The target is the polymerase beta nucleotidyltransferase domain-containing protein from Lachnospira eligens.

Target sequence: MSADKGAILNMKYNLPDRILREIVSFAKEHSITKIILFGSRARGTNTERSDIDIAVYGGDFDGFYWDVKEKTHSLLMFDIVQADVSISDELKEEIEKDGVVIYEKA

Starting nanobody, numbered sequentially along the chain: QVQLVESGGGLVQAGGSLRLSCAASGSIDSGDVMGWYRQAPGKERELVAAITGSGRTLYADSVKGRFTISRDNAKNTVYLQMNSLKPEDTAVYYCNFLRLILTDRGLEDYDYWGKGTPVTVSS

All structures here are computed models, and every outcome is a predicted change in binding, not a measurement.

What happens when the CDR2 loop swaps a small polar residue for a rigid ring, T52P? In the starting nanobody, Thr52 packs against the target's Met11, on a helix.

Result: the replacement is predicted to bind better, and it is carried forward. Pro52 still packs on Met11, while the binder's Leu102 loses its contact with the target's Tyr13. The contacts alone don't explain the gain; a less polar side chain beside Met11 may suit this spot.

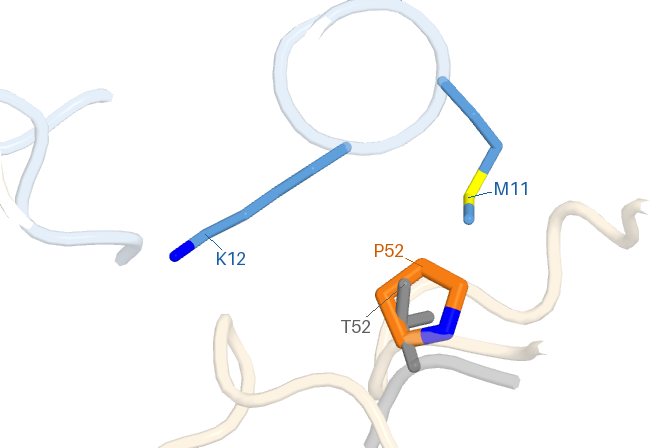
Close-up of T52P beside the target's Met11 and Lys12, with the old side chain in gray, the new one in orange and the target's residues in blue. Here and below, any dashes link polar atoms that lie close in one sampled model; only those that persist from model to model count as bonds in the text.

Can a negative charge replace a greasy side chain in CDR3? The next step is L98E. Leu98 packs on the target's Lys5 and Ile8, neighbors on the same helix.

Result: L98E is predicted to bind worse, so the best design so far stays as it was. Glu98 forms a salt bridge with Lys5 but no longer packs on Ile8, and the binder's Arg56 drops a hydrogen bond to the backbone of Lys12. Probably the new charge pair doesn't repay the lost hydrophobic contact.

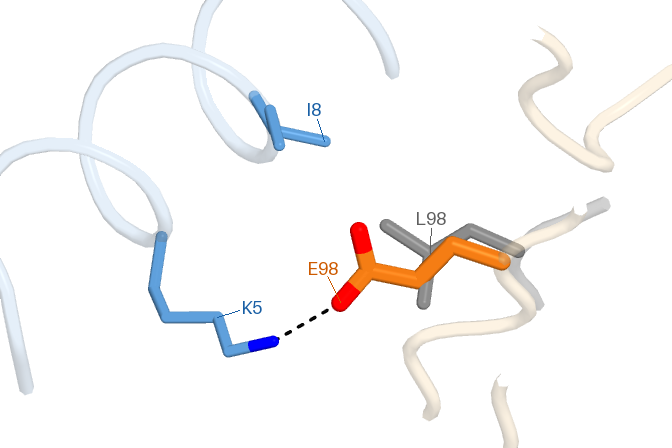
Close-up of L98E, with the target's Lys5 and Ile8.

Does the same charge fare differently if a second CDR3 leucine is trimmed? This step pairs L98E with L102A. Leu98 touches Lys5 and Ile8 as before; Leu102 packs on the target's Leu20 and Val24, and its backbone pairs with that of Glu104 on a strand.

Result: the pair underperforms in silico and is dropped. Glu98 now only grazes Ile8, without the salt bridge. Ala102 keeps Val24 and the backbone pairing, but Arg56 loses its contacts with Met11 and Lys12. The loss of greasy packing at 98 is a likely contributor, though this step can't divide the blame.

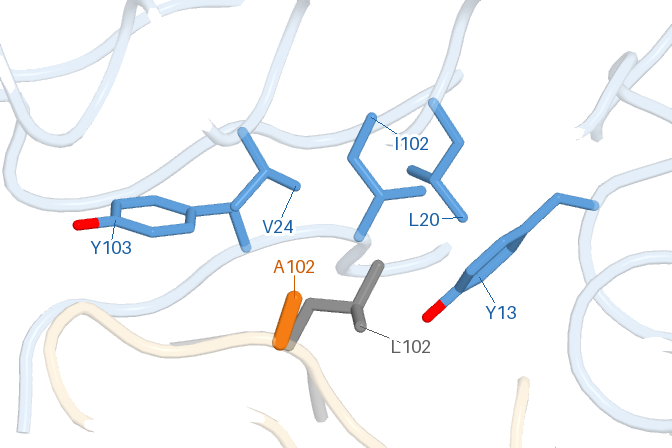
Close-up of L102A, from the step that also carries L98E, with the target's Tyr13, Leu20, Val24, Ile102 and Tyr103.

What if position 102 has no side chain at all? L102G is tested alone, removing the leucine that packs on the target's Leu20 and Val24.

Result: it ranks worse and isn't kept. Gly102 still pairs through its backbone with Glu104, and adds Ile102 on the same target strand. Arg56, however, loses its contacts with Met11 and Lys12. Glycine's extra flexibility may loosen the CDR3 loop, a cost the added backbone bond doesn't cover.

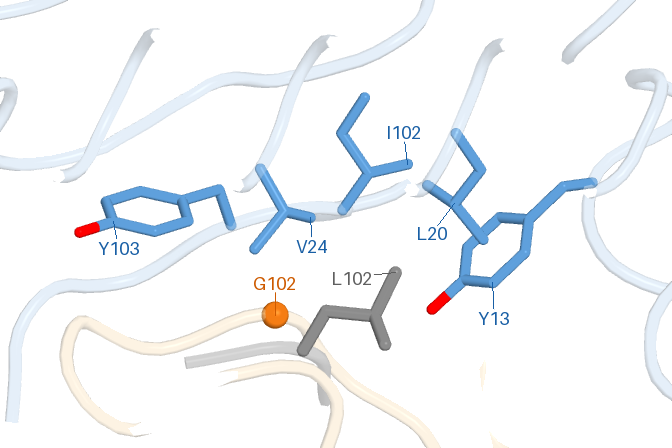
Close-up of L102G, with the target's Tyr13, Leu20, Val24, Ile102 and Tyr103.

Would a polar but uncharged side chain work at position 98? L98N again replaces the leucine resting on the target's Lys5 and Ile8.

Result: the replacement is predicted to be deleterious, and Leu98 stays. Asn98 hardly reaches either residue. Val33 gains packing on Met11 and Leu102 on Tyr13, without rescuing the prediction. As with glutamate, a polar side chain probably makes a poor partner for Ile8.

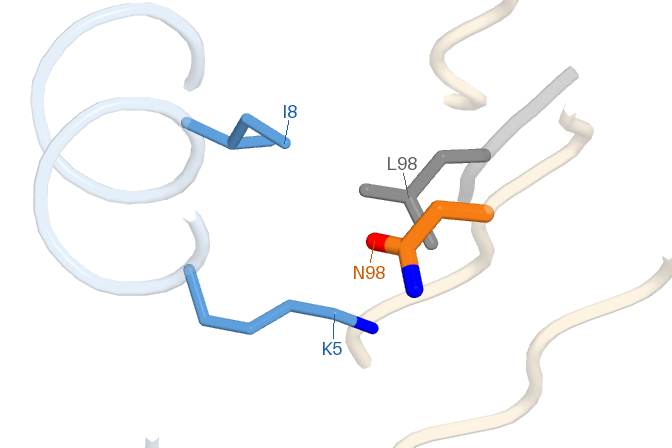
Close-up of L98N, with the target's Lys5 and Ile8.

How much rests on a CDR2 arginine and a CDR3 leucine? This step makes R56I and L100N together. The side chain of Arg56 hydrogen-bonds to the backbone of the target's Met11, Lys12 and Arg41, and packs on Met11 and Asn14. Leu100 packs on Leu9, and its backbone hydrogen-bonds to Lys12.

Result: the pair is predicted to destabilize the complex strongly, and neither change is kept. The model can't place the altered binder with confidence, so there are no new contacts to interpret. Isoleucine cannot make arginine's side-chain hydrogen bonds, a plausible part of the loss, but the two changes remain entangled.

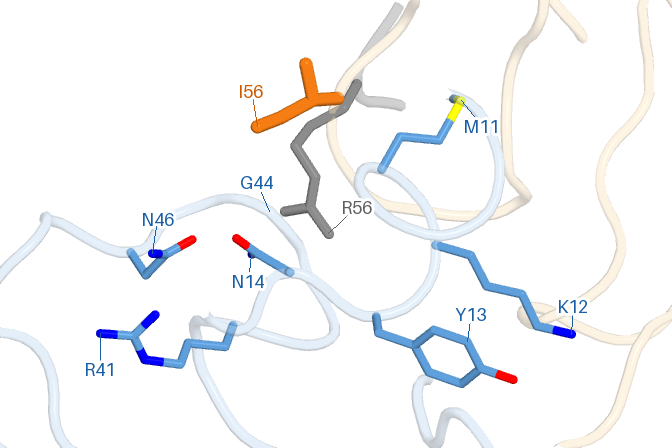
Close-up of R56I, with the target's Met11, Lys12, Tyr13, Asn14, Arg41, Gly44 and Asn46.

What does Leu100 contribute by itself? L100G removes its side chain, which packs on the target's Leu9, while leaving a backbone that could still bond to Lys12.

Result: this single replacement ranks far worse, and the best design so far is unchanged. Again the model gives no reliable placement. Since nothing else was altered, the drop belongs to position 100, probably through the lost hydrophobic side chain, added flexibility, or both.

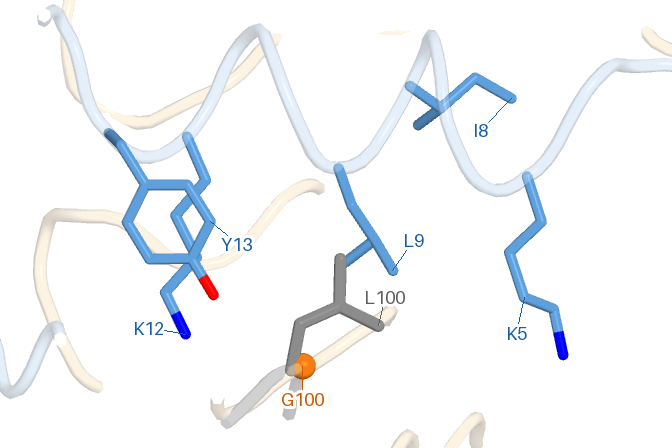
Close-up of L100G, with the target's Lys5, Ile8, Leu9, Lys12 and Tyr13.

Can the greasy end of CDR2 take a positive charge? L58R is combined with L107I in CDR3. Leu58 packs on the target's Ala7, Ile8 and Met11; Leu107 packs on Met1.

Result: the combination is predicted to bind far worse, and both leucines stay. No dependable binding arrangement emerges. A charged arginine is a poor match for the nonpolar patch under Leu58, which may be the main problem, although L107I was never tested separately here.

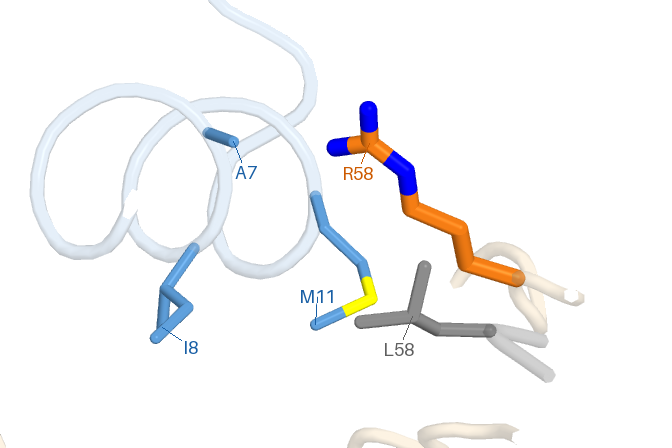
Close-up of L58R, with the target's Ala7, Ile8 and Met11.

Could position 100 use a longer polar side chain? This step joins L100Q to R105Y, both in CDR3. Leu100 packs on the target's Leu9 and bonds to Lys12 through its backbone; Arg105 packs on Ala106.

Result: the pair is predicted to be deleterious and goes no further. Yet Gln100 keeps those contacts, adds a side-chain hydrogen bond to the backbone of Lys5, and gains a backbone bond to Tyr13; Tyr105 still packs on Ala106. More contacts don't mean a better rank here. Glutamine's polarity in a hydrophobic spot is one possible cost, but R105Y may share it.

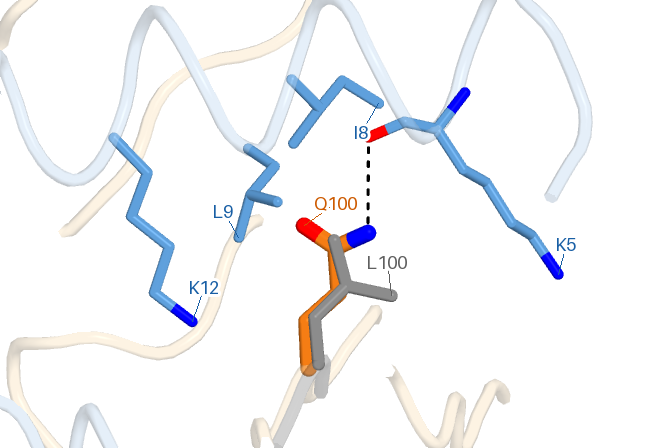
Close-up of L100Q, with the target's Lys5, Ile8, Leu9 and Lys12.

What does L102A do without a partner? Leu102 packs on the target's Leu20 and Val24, while its backbone pairs with Glu104.

Result: L102A is predicted to be neutral, and is not adopted at this step. Ala102 loses the side-chain packing but keeps the backbone pairing. The leucine's bulk therefore seems to add little, and L98E becomes the likelier source of the earlier pair's decline.

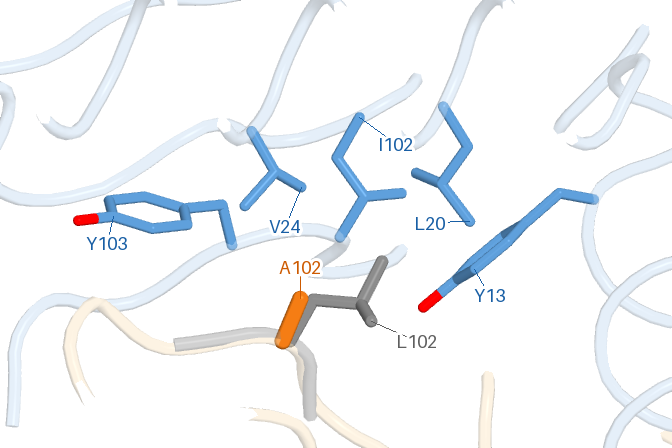
Close-up of L102A as a single replacement, with the target's Tyr13, Leu20, Val24, Ile102 and Tyr103.

Does one extra methyl group help in CDR1? S30T replaces a serine whose side chain hydrogen-bonds to the backbone of the target's Gly99.

Result: there is essentially no predicted change, and Ser30 remains. Thr30 lies near Lys97, Asp98, Gly99 and Val100 but makes only slight contact, and the hydrogen bond is gone. That bond probably matters little.

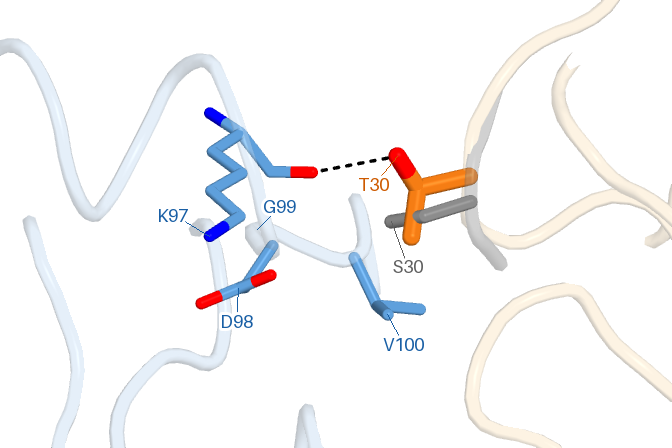
Close-up of S30T, with the target's Lys97, Asp98, Gly99 and Val100.

Can a branched side chain at 102 offset a missing one at 100? L100G is paired with L102I. Leu100 packs on the target's Leu9 and bonds to Lys12; Leu102 packs on Leu20 and Val24 and pairs with Glu104.

Result: the double replacement ranks worse and is set aside. Gly100 keeps its backbone bond to Lys12 and adds one to Tyr13. Ile102 packs on Tyr13, Leu20 and Val24 and retains the strand pairing. Even so, the missing side chain at 100 is probably still costly.

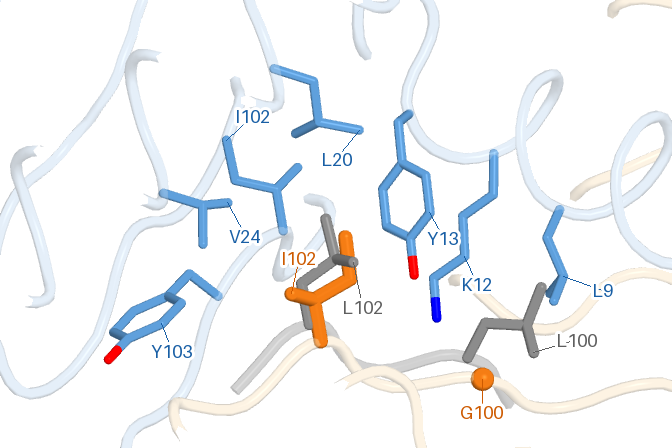
Close-up of L100G and L102I, with the target's Leu9, Lys12, Tyr13, Leu20, Val24, Ile102 and Tyr103.

What does an aromatic ring do in CDR1 when 102 is small? This step combines S30F with L102A. Ser30 hydrogen-bonds to the backbone of the target's Gly99; Leu102 packs on Leu20 and Val24 and pairs with Glu104.

Result: the pair is predicted to stabilize the complex, and both changes are carried forward. Phe30 packs on Asp98 and Val100. Ala102 keeps Val24 and the backbone pairing, while the binder's Ile101 gains packing on Val101 and Tyr103. Because L102A alone was neutral, the large aromatic ring is a likely source of the gain, though the two may work together.

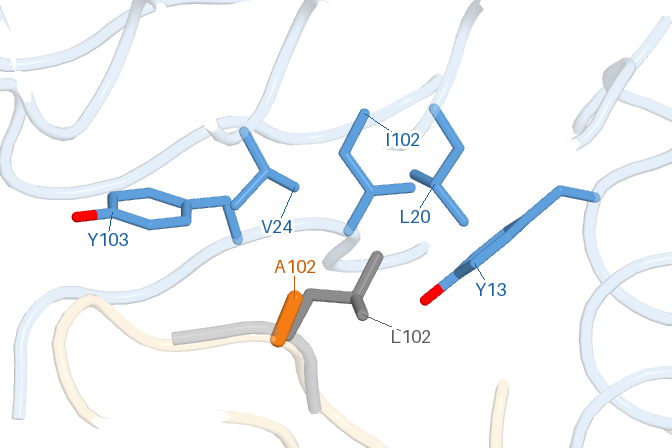
Close-up of L102A, from the step that also carries S30F, with the target's Tyr13, Leu20, Val24, Ile102 and Tyr103.

Is any hydrophobic side chain enough at position 30? F30I replaces the phenylalanine now packed on the target's Asp98 and Val100.

Result: isoleucine is predicted to bind worse, so Phe30 stays. Ile30 only skims Lys97, Asp98, Gly99 and Val100, and Leu58 loses its contact with Ile8. The likely reason is size: the smaller side chain covers less of this surface than the aromatic ring.

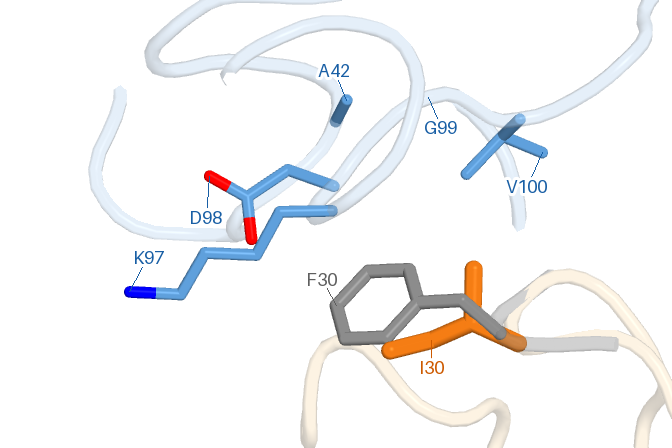
Close-up of F30I, with the target's Ala42, Lys97, Asp98, Gly99 and Val100.

Can two central leucines be reshaped together? The step is L58G with L100I. Leu58 packs on the target's Ala7, Ile8 and Met11. Leu100 now packs on Lys5, Ile8 and Leu9, with its backbone bonded to Lys12.

Result: the pair underperforms in silico and isn't kept. Gly58 has only a faint contact with Met11. Ile100 keeps Lys5, Leu9 and the Lys12 bond but loses Ile8. Arg56 gives up its bonds to the backbone of Met11, Lys12 and Arg41, gaining one to Asn14. The missing side chain at 58 is a plausible cause, but L100I isn't cleared.

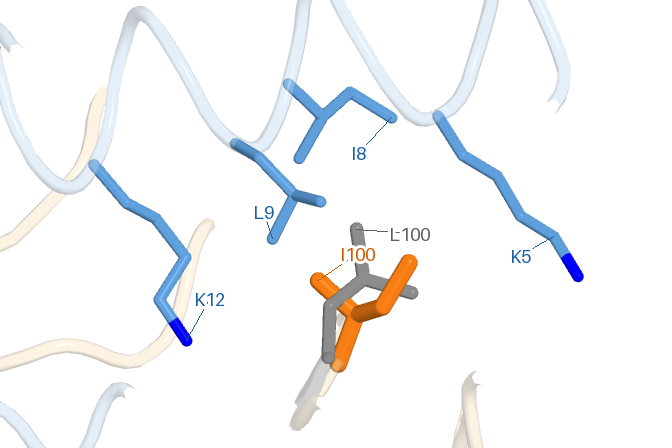
Close-up of L100I, with the target's Lys5, Ile8, Leu9 and Lys12.

Is there room for a small side chain at position 31? G31S alters a CDR1 glycine whose backbone hydrogen-bonds to the target's Lys12.

Result: it is predicted to bind far worse, and Gly31 remains. Ser31 preserves the backbone bond and even packs on Val100. Elsewhere, Ile101 loses Val101 and Tyr103, and Arg56 loses its bond to Arg41. These losses don't clearly account for so large a drop.

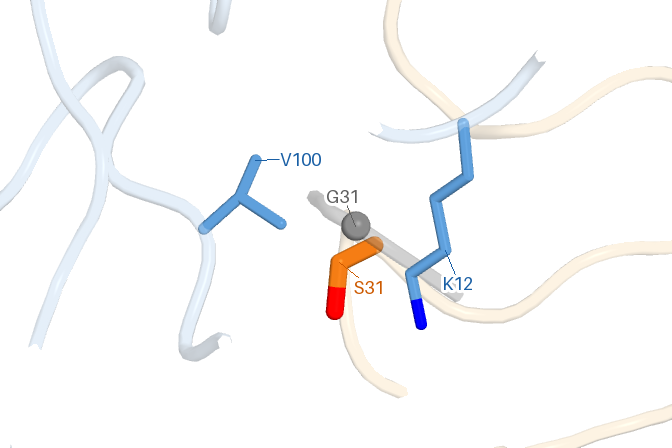
Close-up of G31S, with the target's Lys12 and Val100.

Would bulkier or more flexible side chains improve the middle of CDR3? L100F is made with I101M. Leu100 packs on the target's Lys5, Ile8 and Leu9 and bonds to Lys12 through its backbone; Ile101 packs on Val101 and Tyr103.

Result: the pair ranks much worse, and neither replacement is retained. Phe100 keeps the packing but loses the backbone bond to Lys12. Met101 keeps Val101 but not Tyr103. The larger ring may disturb the loop, though the step can't separate it from I101M.

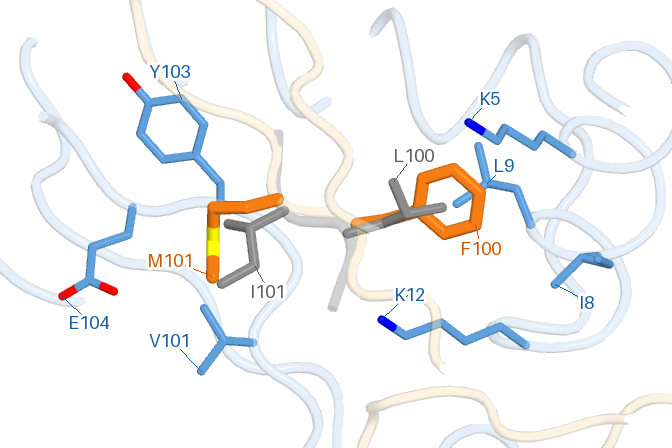
Close-up of L100F and I101M, with the target's Lys5, Ile8, Leu9, Lys12, Val101, Tyr103 and Glu104.

The overall best design carries T52P, S30F and L102A. It is predicted to bind far better than the starting nanobody, with moderate confidence in the modelled interface.

Final nanobody sequence: QVQLVESGGGLVQAGGSLRLSCAASGSIDFGDVMGWYRQAPGKERELVAAIPGSGRTLYADSVKGRFTISRDNAKNTVYLQMNSLKPEDTAVYYCNFLRLIATDRGLEDYDYWGKGTPVTVSS

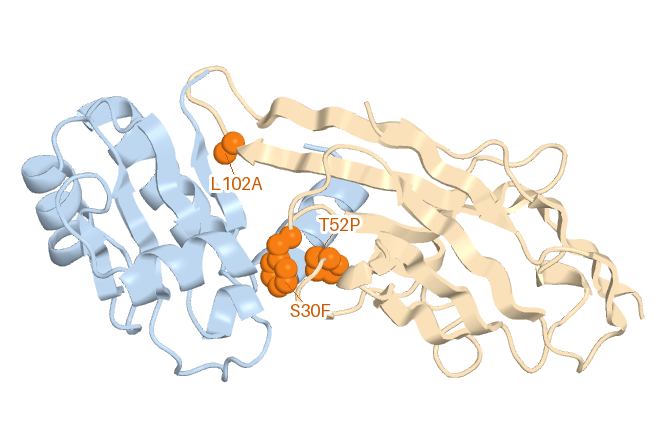
The whole final complex, with the target in pale blue, the binder in pale orange and the side chains that differ from the start as orange spheres.

What does this target want from a binder? The predictions favor a hydrophobic core over the helix containing Ile8, Leu9 and Met11. Leucine is the best choice tried at binder positions 58, 98 and 100. Avoid polar replacements at 98, even one that gains a salt bridge, and don't strip the side chain from 100. Evidence against charge or glycine at 58, and against the other side chains tried at 100, comes from combined changes and is less certain.

Around that core, proline suits position 52, and a large aromatic side chain is favored at 30, beside Asp98 and Val100. Gly31 is best left alone. Arg56 appears useful for its hydrogen bonds to the target's backbone, but its only replacement was tested alongside another. At 102, alanine is enough: the backbone pairing with Glu104 persists without leucine's bulk, whereas glycine is predicted to be worse. Above all, judge a replacement by more than its contact list, because several that gained contacts still ranked worse.